# Side-chain swaps in a minibinder against an Aquimarina DUF1508 protein

The target is a DUF1508 domain-containing protein from Aquimarina.

Target sequence: MFYIEKDQNDNYVFHLKSDDKHTIASSKPYSDLSAINKEIDYVAQNTNLDRIYERKTTKNGQFYFNILDQELQTAAASQLYNSKAGLENGIKAAKEFAKQHQIKKVF

Starting binder: GPGFSGEPLTLEQFKARVRAALRRAGADPAAIEALLRNRPDFVQRALKVINNSDFDSEEELDQVIVQLFTPKLQ

Backbone model:
């Protein structure tokens, strides 16, 4: 499920969540609601494609993934994982919960 | 691995493959060359994505190339 909220600068941010308490990935800020809705639609329509997930490792040896937009630039970043197995489970969860294409506005 | 053979594609190998895949999909050769010339940023990002992906066949790789590049021809 996608949650849209406003940040402290009145920009829109989406959070892809597995439930009310667990965020899988959070977007960059968007200046208007139409732009963020188009991005959510793109992610939901393409969530089964492995190519939209860019796997990354931090300098501290933690793992995360980026979700790529149609320009192949970062649209959202995941939470940090302590293992590659955790990272892969995070990507599987992103695919599962983005496929439902449900949006909740929290503003 | 990156690309079909498991070896990373070079930029020139990737460009050659993009030309072939888009021509087979019916794209105008002049539009393909204009895209490769005018969008070096996108070409580099696509190369990175392809080299970081696994493909089961050359057909799957070429289908992904067509999916990525066809919208950029317009």
């Amino acid at each position: 499920m996608f949650y849209i909220e406003k940040d402290q600068n009145d920009n829109y941010v989406f959070h892809l969540k597995s439930d009310d308490k667990h965020t899988i990935a959070s977007s960059k800020p968007y200046s208007d609601l139409s732009a963020i809705n188009k991005e959510i639609d793109y992610v939901a329509q393409n969530t089964n494609l492995d190519r939209i997930y860019e796997r990354k490792t931090t300098k501290n040896g933690q793992f995360y993934f980026n979700i790529l937009d149609q320009e192949l630039q970062t649209a959202a970043a995941s939470q940090l994982y302590n293992s590659k197995a955790g990272l892969e489970n995070g990507i599987k969860a992103a695919k599962e919960f983005a496929k439902q294409h449900q949006i909740k506005k929290v503003f | 691995g990156p690309g079909f053979s498991g070896e990373p594609l070079t930029l020139e190998q990737f460009k050659a493959r993009v030309r072939a895949a888009l021509r087979r999909a019916g794209a105008d050769p002049a539009a393909i060359e204009a895209l490769l010339r005018n969008r070096p940023d996108f070409v580099q990002r696509a190369l990175k994505v392809i080299n970081n992906s696994d493909f089961d066949s050359e057909e799957e790789l070429d289908q992904v190339i067509v999916q990525l590049f066809t919208p950029k021809l317009q």

All structures and binding changes described here come from computer predictions for each variant, and none has been measured.

## Step 1: Arg45→Tyr/Lys72→His

In the binder, Arg45→Tyr/Lys72→His is predicted to impair binding severely. Arg45, in helix 3, and Lys72, in helix 4, both form salt bridges with target Glu71, and they hydrogen-bond to the backbone of target Glu71 and Gln70, respectively. The variant cannot be placed reliably, plausibly because tyrosine and a mostly neutral histidine supply little positive charge. The starting design remains the current lead.

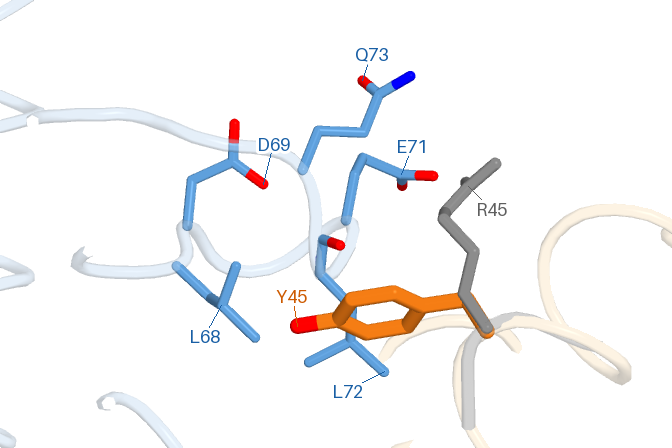
Arg45→Tyr, laid onto the earlier pose near target Glu71, Leu72 and Gln73, with the old side chain gray, the new one orange and target residues blue. The close-ups each come from a single predicted structure, whose polar contacts are dashed; only those that persist from model to model count as bonds in the text.

## Step 2: Arg39→Lys/Leu68→Glu

With Arg39→Lys/Leu68→Glu, the binder is predicted to bind far more weakly. Its loop residue Arg39 also pairs with target Glu71, while its Leu68, in helix 4, rests against target Arg51 and Leu72. No dependable pose emerges. Lysine keeps its predecessor's charge, so a carboxylate beside the target's leucine is the more obvious suspect, though neither swap is tested alone.

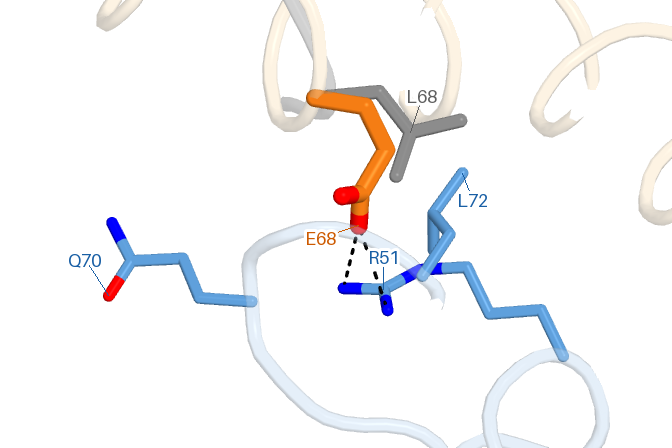
Leu68→Glu with target Arg51, Gln70 and Leu72.

## Step 3: Arg39→Ile/Phe42→Met

Arg39→Ile/Phe42→Met is predicted to impair binding greatly, leaving the pose uncertain. Isoleucine cannot make the salt bridge to target Glu71. Binder Phe42, in helix 3, lies against target Glu71 and Leu72, and flexible methionine may be a poor substitute for its flat ring.

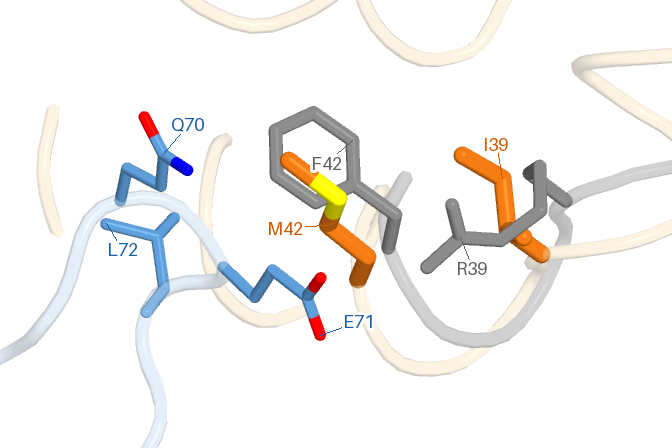
Arg39→Ile/Phe42→Met with target Gln70, Glu71 and Leu72.

## Step 4: Arg39→Lys/Arg45→Gln

Much weaker binding is predicted for Arg39→Lys/Arg45→Gln, again without a trustworthy pose. Both arginines that bridge to target Glu71 are gone. Glutamine can donate hydrogen bonds, but it lacks the charge and reach of Arg45, which also lies along target Leu72 and Gln73.

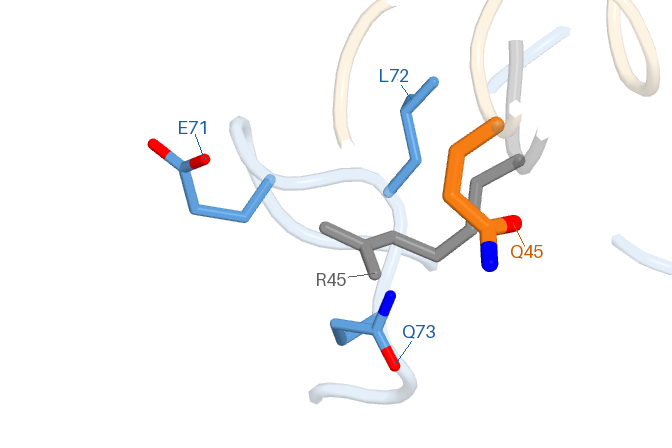
Arg45→Gln with target Glu71, Leu72 and Gln73.

## Step 5: Lys48→Arg/Ser53→Leu

Lys48→Arg/Ser53→Leu is predicted to improve binding. In helix 3, Lys48 pairs with target Glu54 but sits close to the like charge of target Lys56; arginine keeps the bridge without that close approach. In the following loop, Ser53 has no lasting contact, whereas leucine settles against target Asp50 and Arg51, presumably on their nonpolar portions. Either swap could account for the gain, and both are carried forward in the current lead.

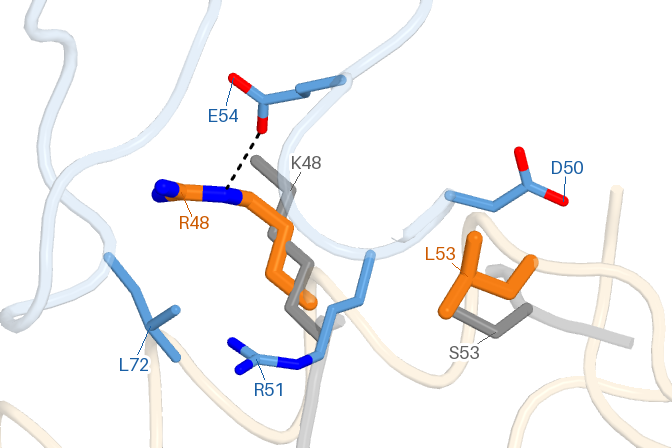
Lys48→Arg/Ser53→Leu with target Asp50, Arg51, Glu54 and Leu72.

## Step 6: Phe42→Gly/Val64→Gln

The Phe42→Gly/Val64→Gln variant is predicted to bind far more weakly than the current lead, and its placement is unresolved. Glycine removes the ring covering target Glu71 and Leu72 and may also loosen helix 3. Val64, in helix 4, only grazes target Arg51, so it has less contact to lose.

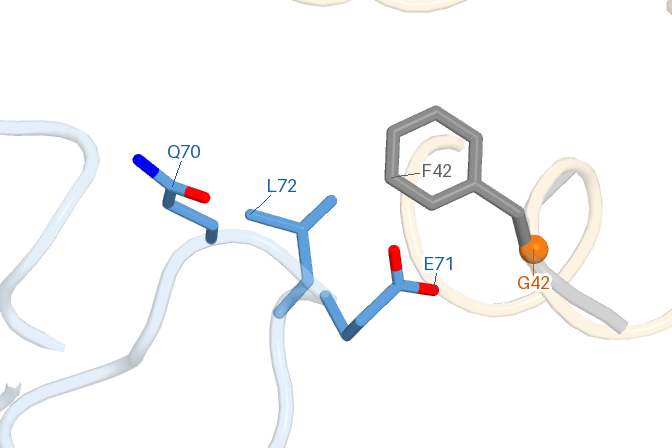
Phe42→Gly, laid onto the earlier pose, with target Gln70, Glu71 and Leu72.

## Step 7: Asn52→Arg/Lys72→Met

Asn52→Arg/Lys72→Met is predicted to impair binding. Asn52, in helix 3, brushes target Glu54 and Arg55; arginine leans on Glu54 without forming a salt bridge. Methionine still touches target Gln70 and Glu71 but gives up lysine's hydrogen bond and ion pair, suggesting that chain length alone is not enough here.

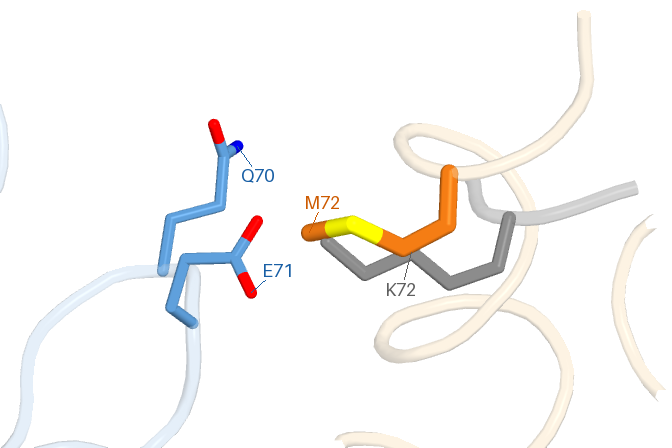
Lys72→Met with target Gln70 and Glu71.

## Step 8: Asn52→Arg/Leu68→Ile

For Asn52→Arg/Leu68→Ile, the prediction is weaker binding. Arg52 again lies against target Glu54, while Ile68 keeps contact with target Arg51 but not Leu72. The binder also loses its Arg48 bridge to Glu54 and its Gln67 hydrogen bond to Arg51. The new arginine may crowd Arg48, although the two swaps cannot be separated.

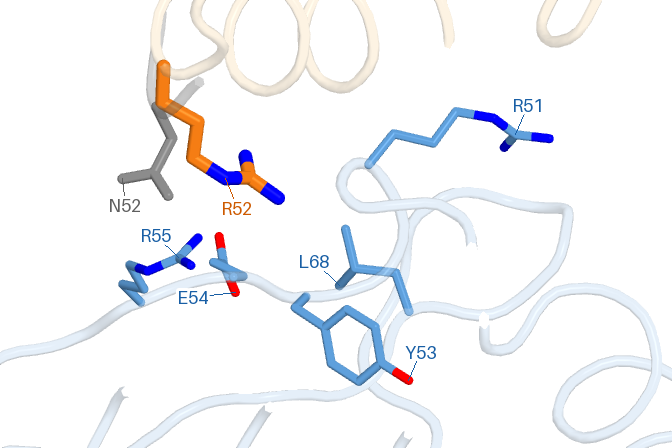
Asn52→Arg with target Arg51, Tyr53, Glu54 and Arg55.

## Step 9: Arg48→Lys/Val49→Phe

Arg48→Lys/Val49→Phe is predicted to impair binding sharply, and no reliable complex results. Lysine at 48 already pairs with target Glu54 in the starting design, which directs suspicion to position 49. There, in helix 3, valine fits against target Leu72, and a phenyl ring may be too bulky.

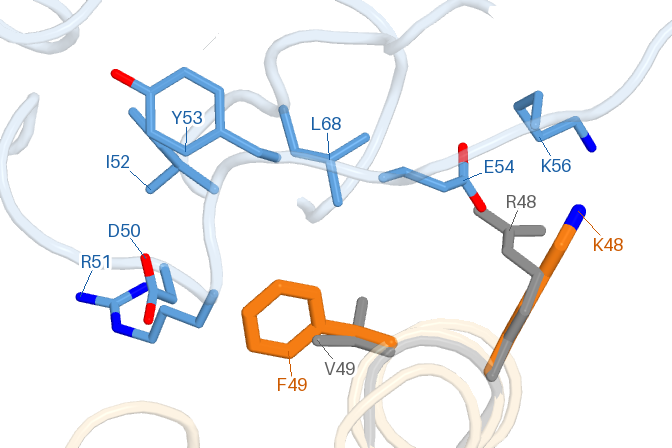
Arg48→Lys/Val49→Phe, laid onto the earlier pose, with target Arg51, Glu54, Lys56 and Leu68.

## Step 10: Arg39→His/Leu68→Tyr

After Arg39→His/Leu68→Tyr, the binder is predicted to bind much more weakly. Tyrosine retains contact with target Arg51 and Leu72, and binder Val49 and Val64 gain packing against target Leu68 and Arg51, respectively. However, His39 abandons the bridge to target Glu71, and binder Lys72 loses its hydrogen bond to target Gln70. Extra packing seems not to repay these polar losses.

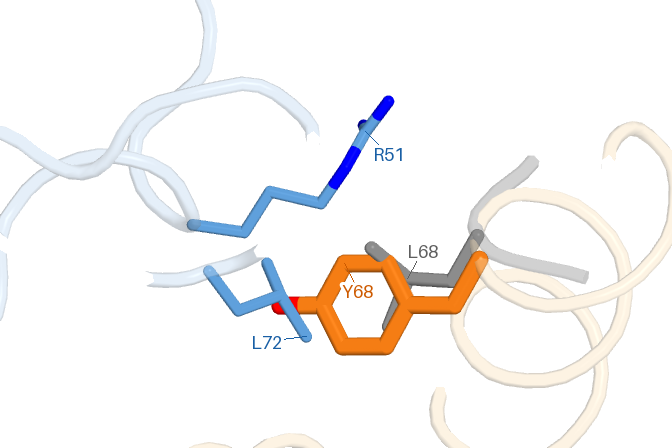
Leu68→Tyr with target Arg51 and Leu72.

## Step 11: Arg39→Asn/Asn52→Glu

Arg39→Asn/Asn52→Glu is predicted to weaken binding. Neither new side chain holds on to the target, and glutamate may be repelled by target Glu54. Binder Val49 gains contact with target Arg51, but the Arg39 and Arg45 bridges to target Glu71 both vanish, as does the Lys72 hydrogen bond. The bonds around this target loop appear to support one another.

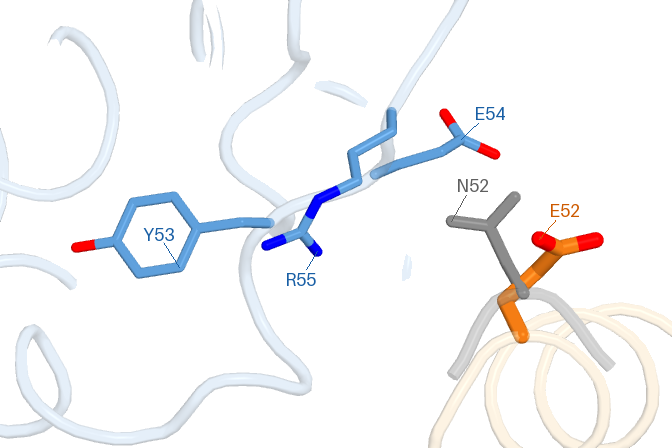
Asn52→Glu with target Tyr53, Glu54 and Arg55.

## Step 12: Val49→Thr/Gln67→Glu

Val49→Thr/Gln67→Glu is predicted to impair binding. In helix 4, glutamate turns the Gln67 hydrogen bond with target Arg51 into a salt bridge. Threonine, however, only skims target Arg51, Leu68 and Leu72, where valine sat firmly against Leu72. A hydroxyl in this nonpolar spot may cost more than the ion pair returns.

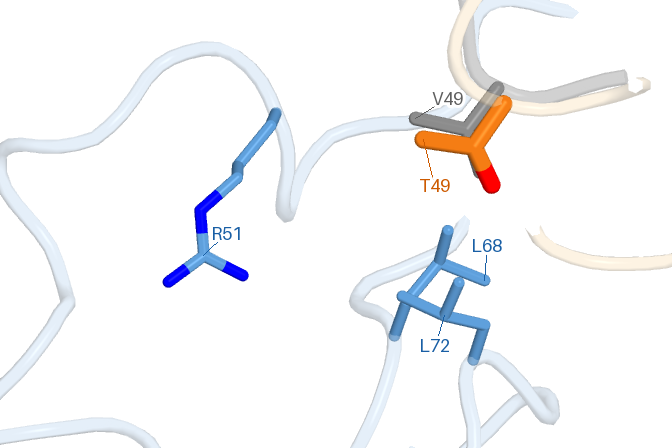
Val49→Thr with target Arg51, Leu68 and Leu72.

## Step 13: Asn52→Tyr/Gln67→Trp

The pair Asn52→Tyr/Gln67→Trp is predicted to bind far more weakly. Tyrosine finds no stable partner, and tryptophan trades the hydrogen bond to target Arg51 for packing against target Asn46, Leu49 and Arg51. Binder Val64 gains contact with Arg51 while binder Leu68 loses it, so the large ring may disturb how helix 4 sits.

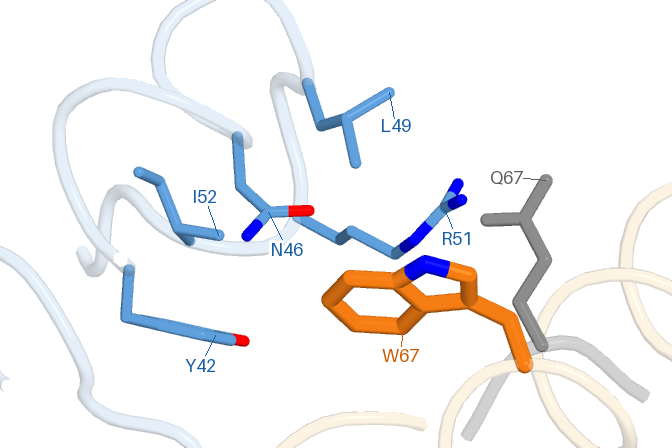
Gln67→Trp with target Tyr42, Asn46, Leu49 and Arg51.

## Step 14: Phe42→Met/Gln67→Tyr

A large loss of binding is predicted for Phe42→Met/Gln67→Tyr, whose pose is undetermined. The swaps remove both the ring against target Glu71 and Leu72 and the amide that bonds to target Arg51. The result echoes steps 3 and 13 without assigning the loss to either position.

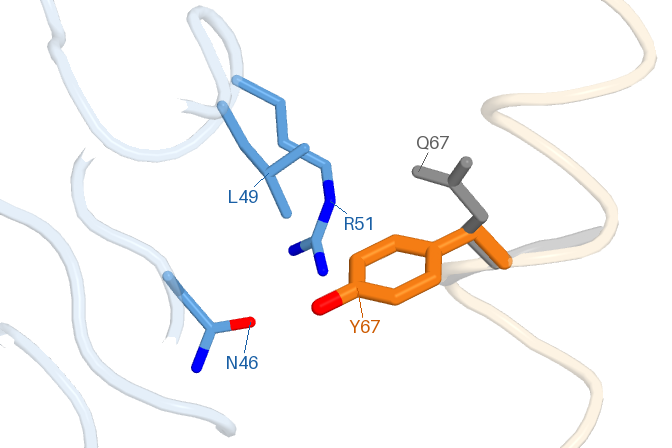
Gln67→Tyr, laid onto the earlier pose, with target Asn46, Leu49 and Arg51.

## Step 15: Ala46→Lys/Lys72→Gln

Ala46→Lys/Lys72→Gln is predicted to impair binding heavily, and the binder adopts a different pose. Ala46, in helix 3, has only a glancing contact with target Leu72; lysine instead hydrogen-bonds to the backbone of target Glu71. Gln72 keeps neither of lysine's bonds to target Gln70 and Glu71. Relocating the charge apparently fails to preserve the original fit.

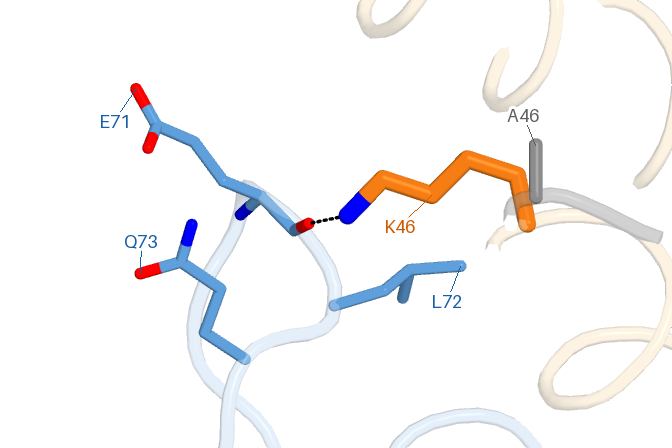
Ala46→Lys, with the old binder laid onto the new pose, near target Glu71, Leu72 and Gln73.

## Step 16: Arg48→Lys/Asn52→Ile

With Arg48→Lys/Asn52→Ile, predicted binding becomes far weaker. Lysine keeps the bridge to target Glu54 but again approaches target Lys56, and isoleucine loses asparagine's light touch on target Glu54 and Arg55. These modest changes do not fully explain so large a drop.

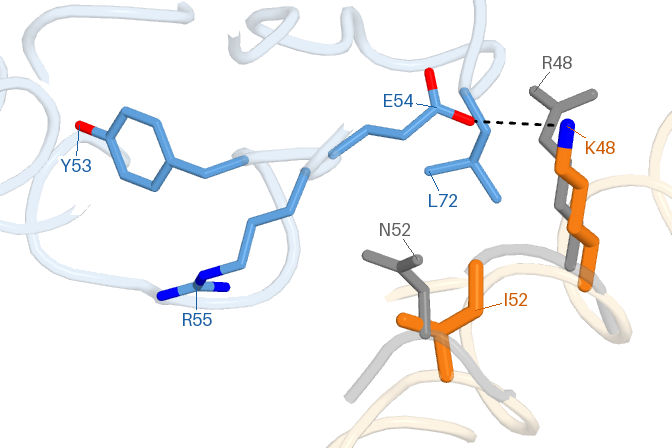
Arg48→Lys/Asn52→Ile with target Tyr53, Glu54 and Arg55.

## Step 17: Phe42→Leu/Val49→Ala

Phe42→Leu/Val49→Ala is predicted to bind much more weakly, with no well-defined pose. Both side chains stay nonpolar but shrink, probably leaving target Leu72 poorly covered. Size and shape seem to matter as well as hydrophobicity.

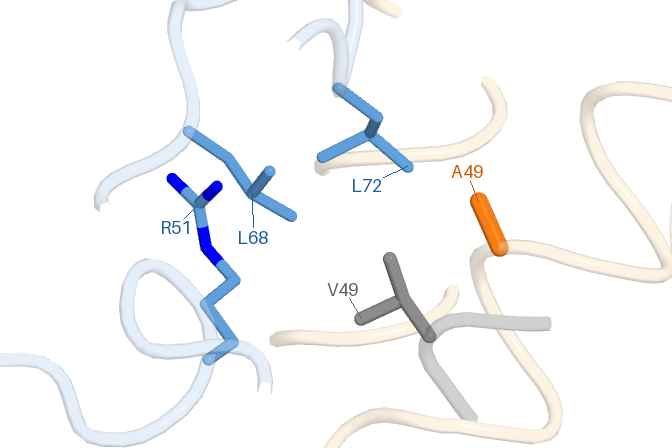
Val49→Ala with target Arg51, Leu68 and Leu72.

## Step 18: Ser5→Asp/Leu68→Ile

The Ser5→Asp/Leu68→Ile variant is predicted to bind more tightly and becomes the current lead. Position 5, in a binder loop, makes no persistent contact before or after. Ile68 touches target Arg51 but no longer Leu72, and binder Val64 now packs against Arg51 too. Helix 4 may sit more snugly, but the contacts do not establish which swap helps. Since step 8 also contains Ile68, its effect must be read alongside the accompanying swap.

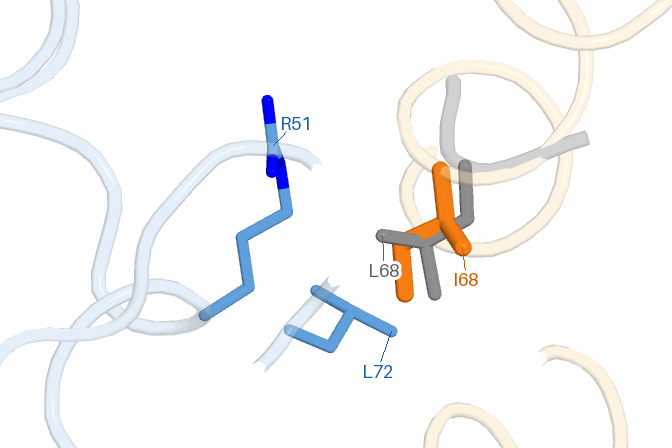
Leu68→Ile with target Arg51 and Leu72.

## The final design

The best design carries Ser5→Asp/Lys48→Arg/Ser53→Leu/Leu68→Ile. It is predicted to bind far more tightly than the start, with a confidently modelled interface.

Final binder: GPGFDGEPLTLEQFKARVRAALRRAGADPAAIEALLRNRPDFVQRALRVINNLDFDSEEELDQVIVQIFTPKLQ

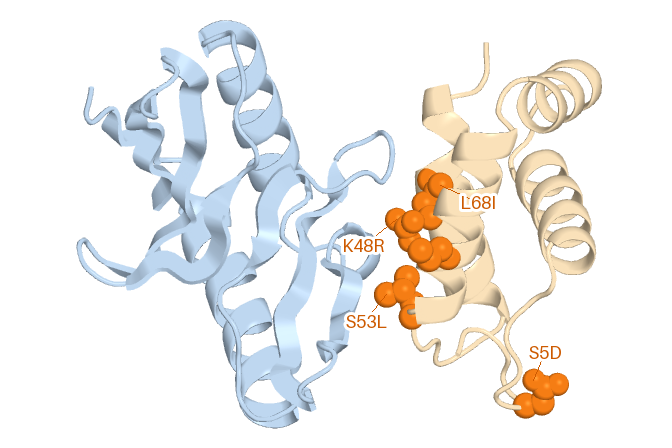
The final complex, with the target pale blue, the binder pale orange and side chains that differ from the start as orange spheres.

## What this target wants from a binder

The predictions favor long, positive side chains around target Glu71: binder Arg39, Arg45 and Lys72, the last two also bonding to the loop's backbone. Beside them, target Leu72 is best covered by an aromatic Phe42 and a compact, nonpolar Val49.

Around target Arg51, they favor aliphatic packing from binder Leu53, Val64 and Ile68, with a hydrogen bond from Gln67. The small, polar Asn52 bonds to the backbone of target Arg55 in the final model. Arginine is the favored residue at binder position 48, although its bridge to target Glu54 is not among the final contacts.

The predictions argue against stripping charge from around target Glu71, shrinking binder position 42, changing the size or polarity of 49, and placing bulky or charged groups at 52 or large rings at 67. Because every swap comes paired with another, these preferences remain inferences.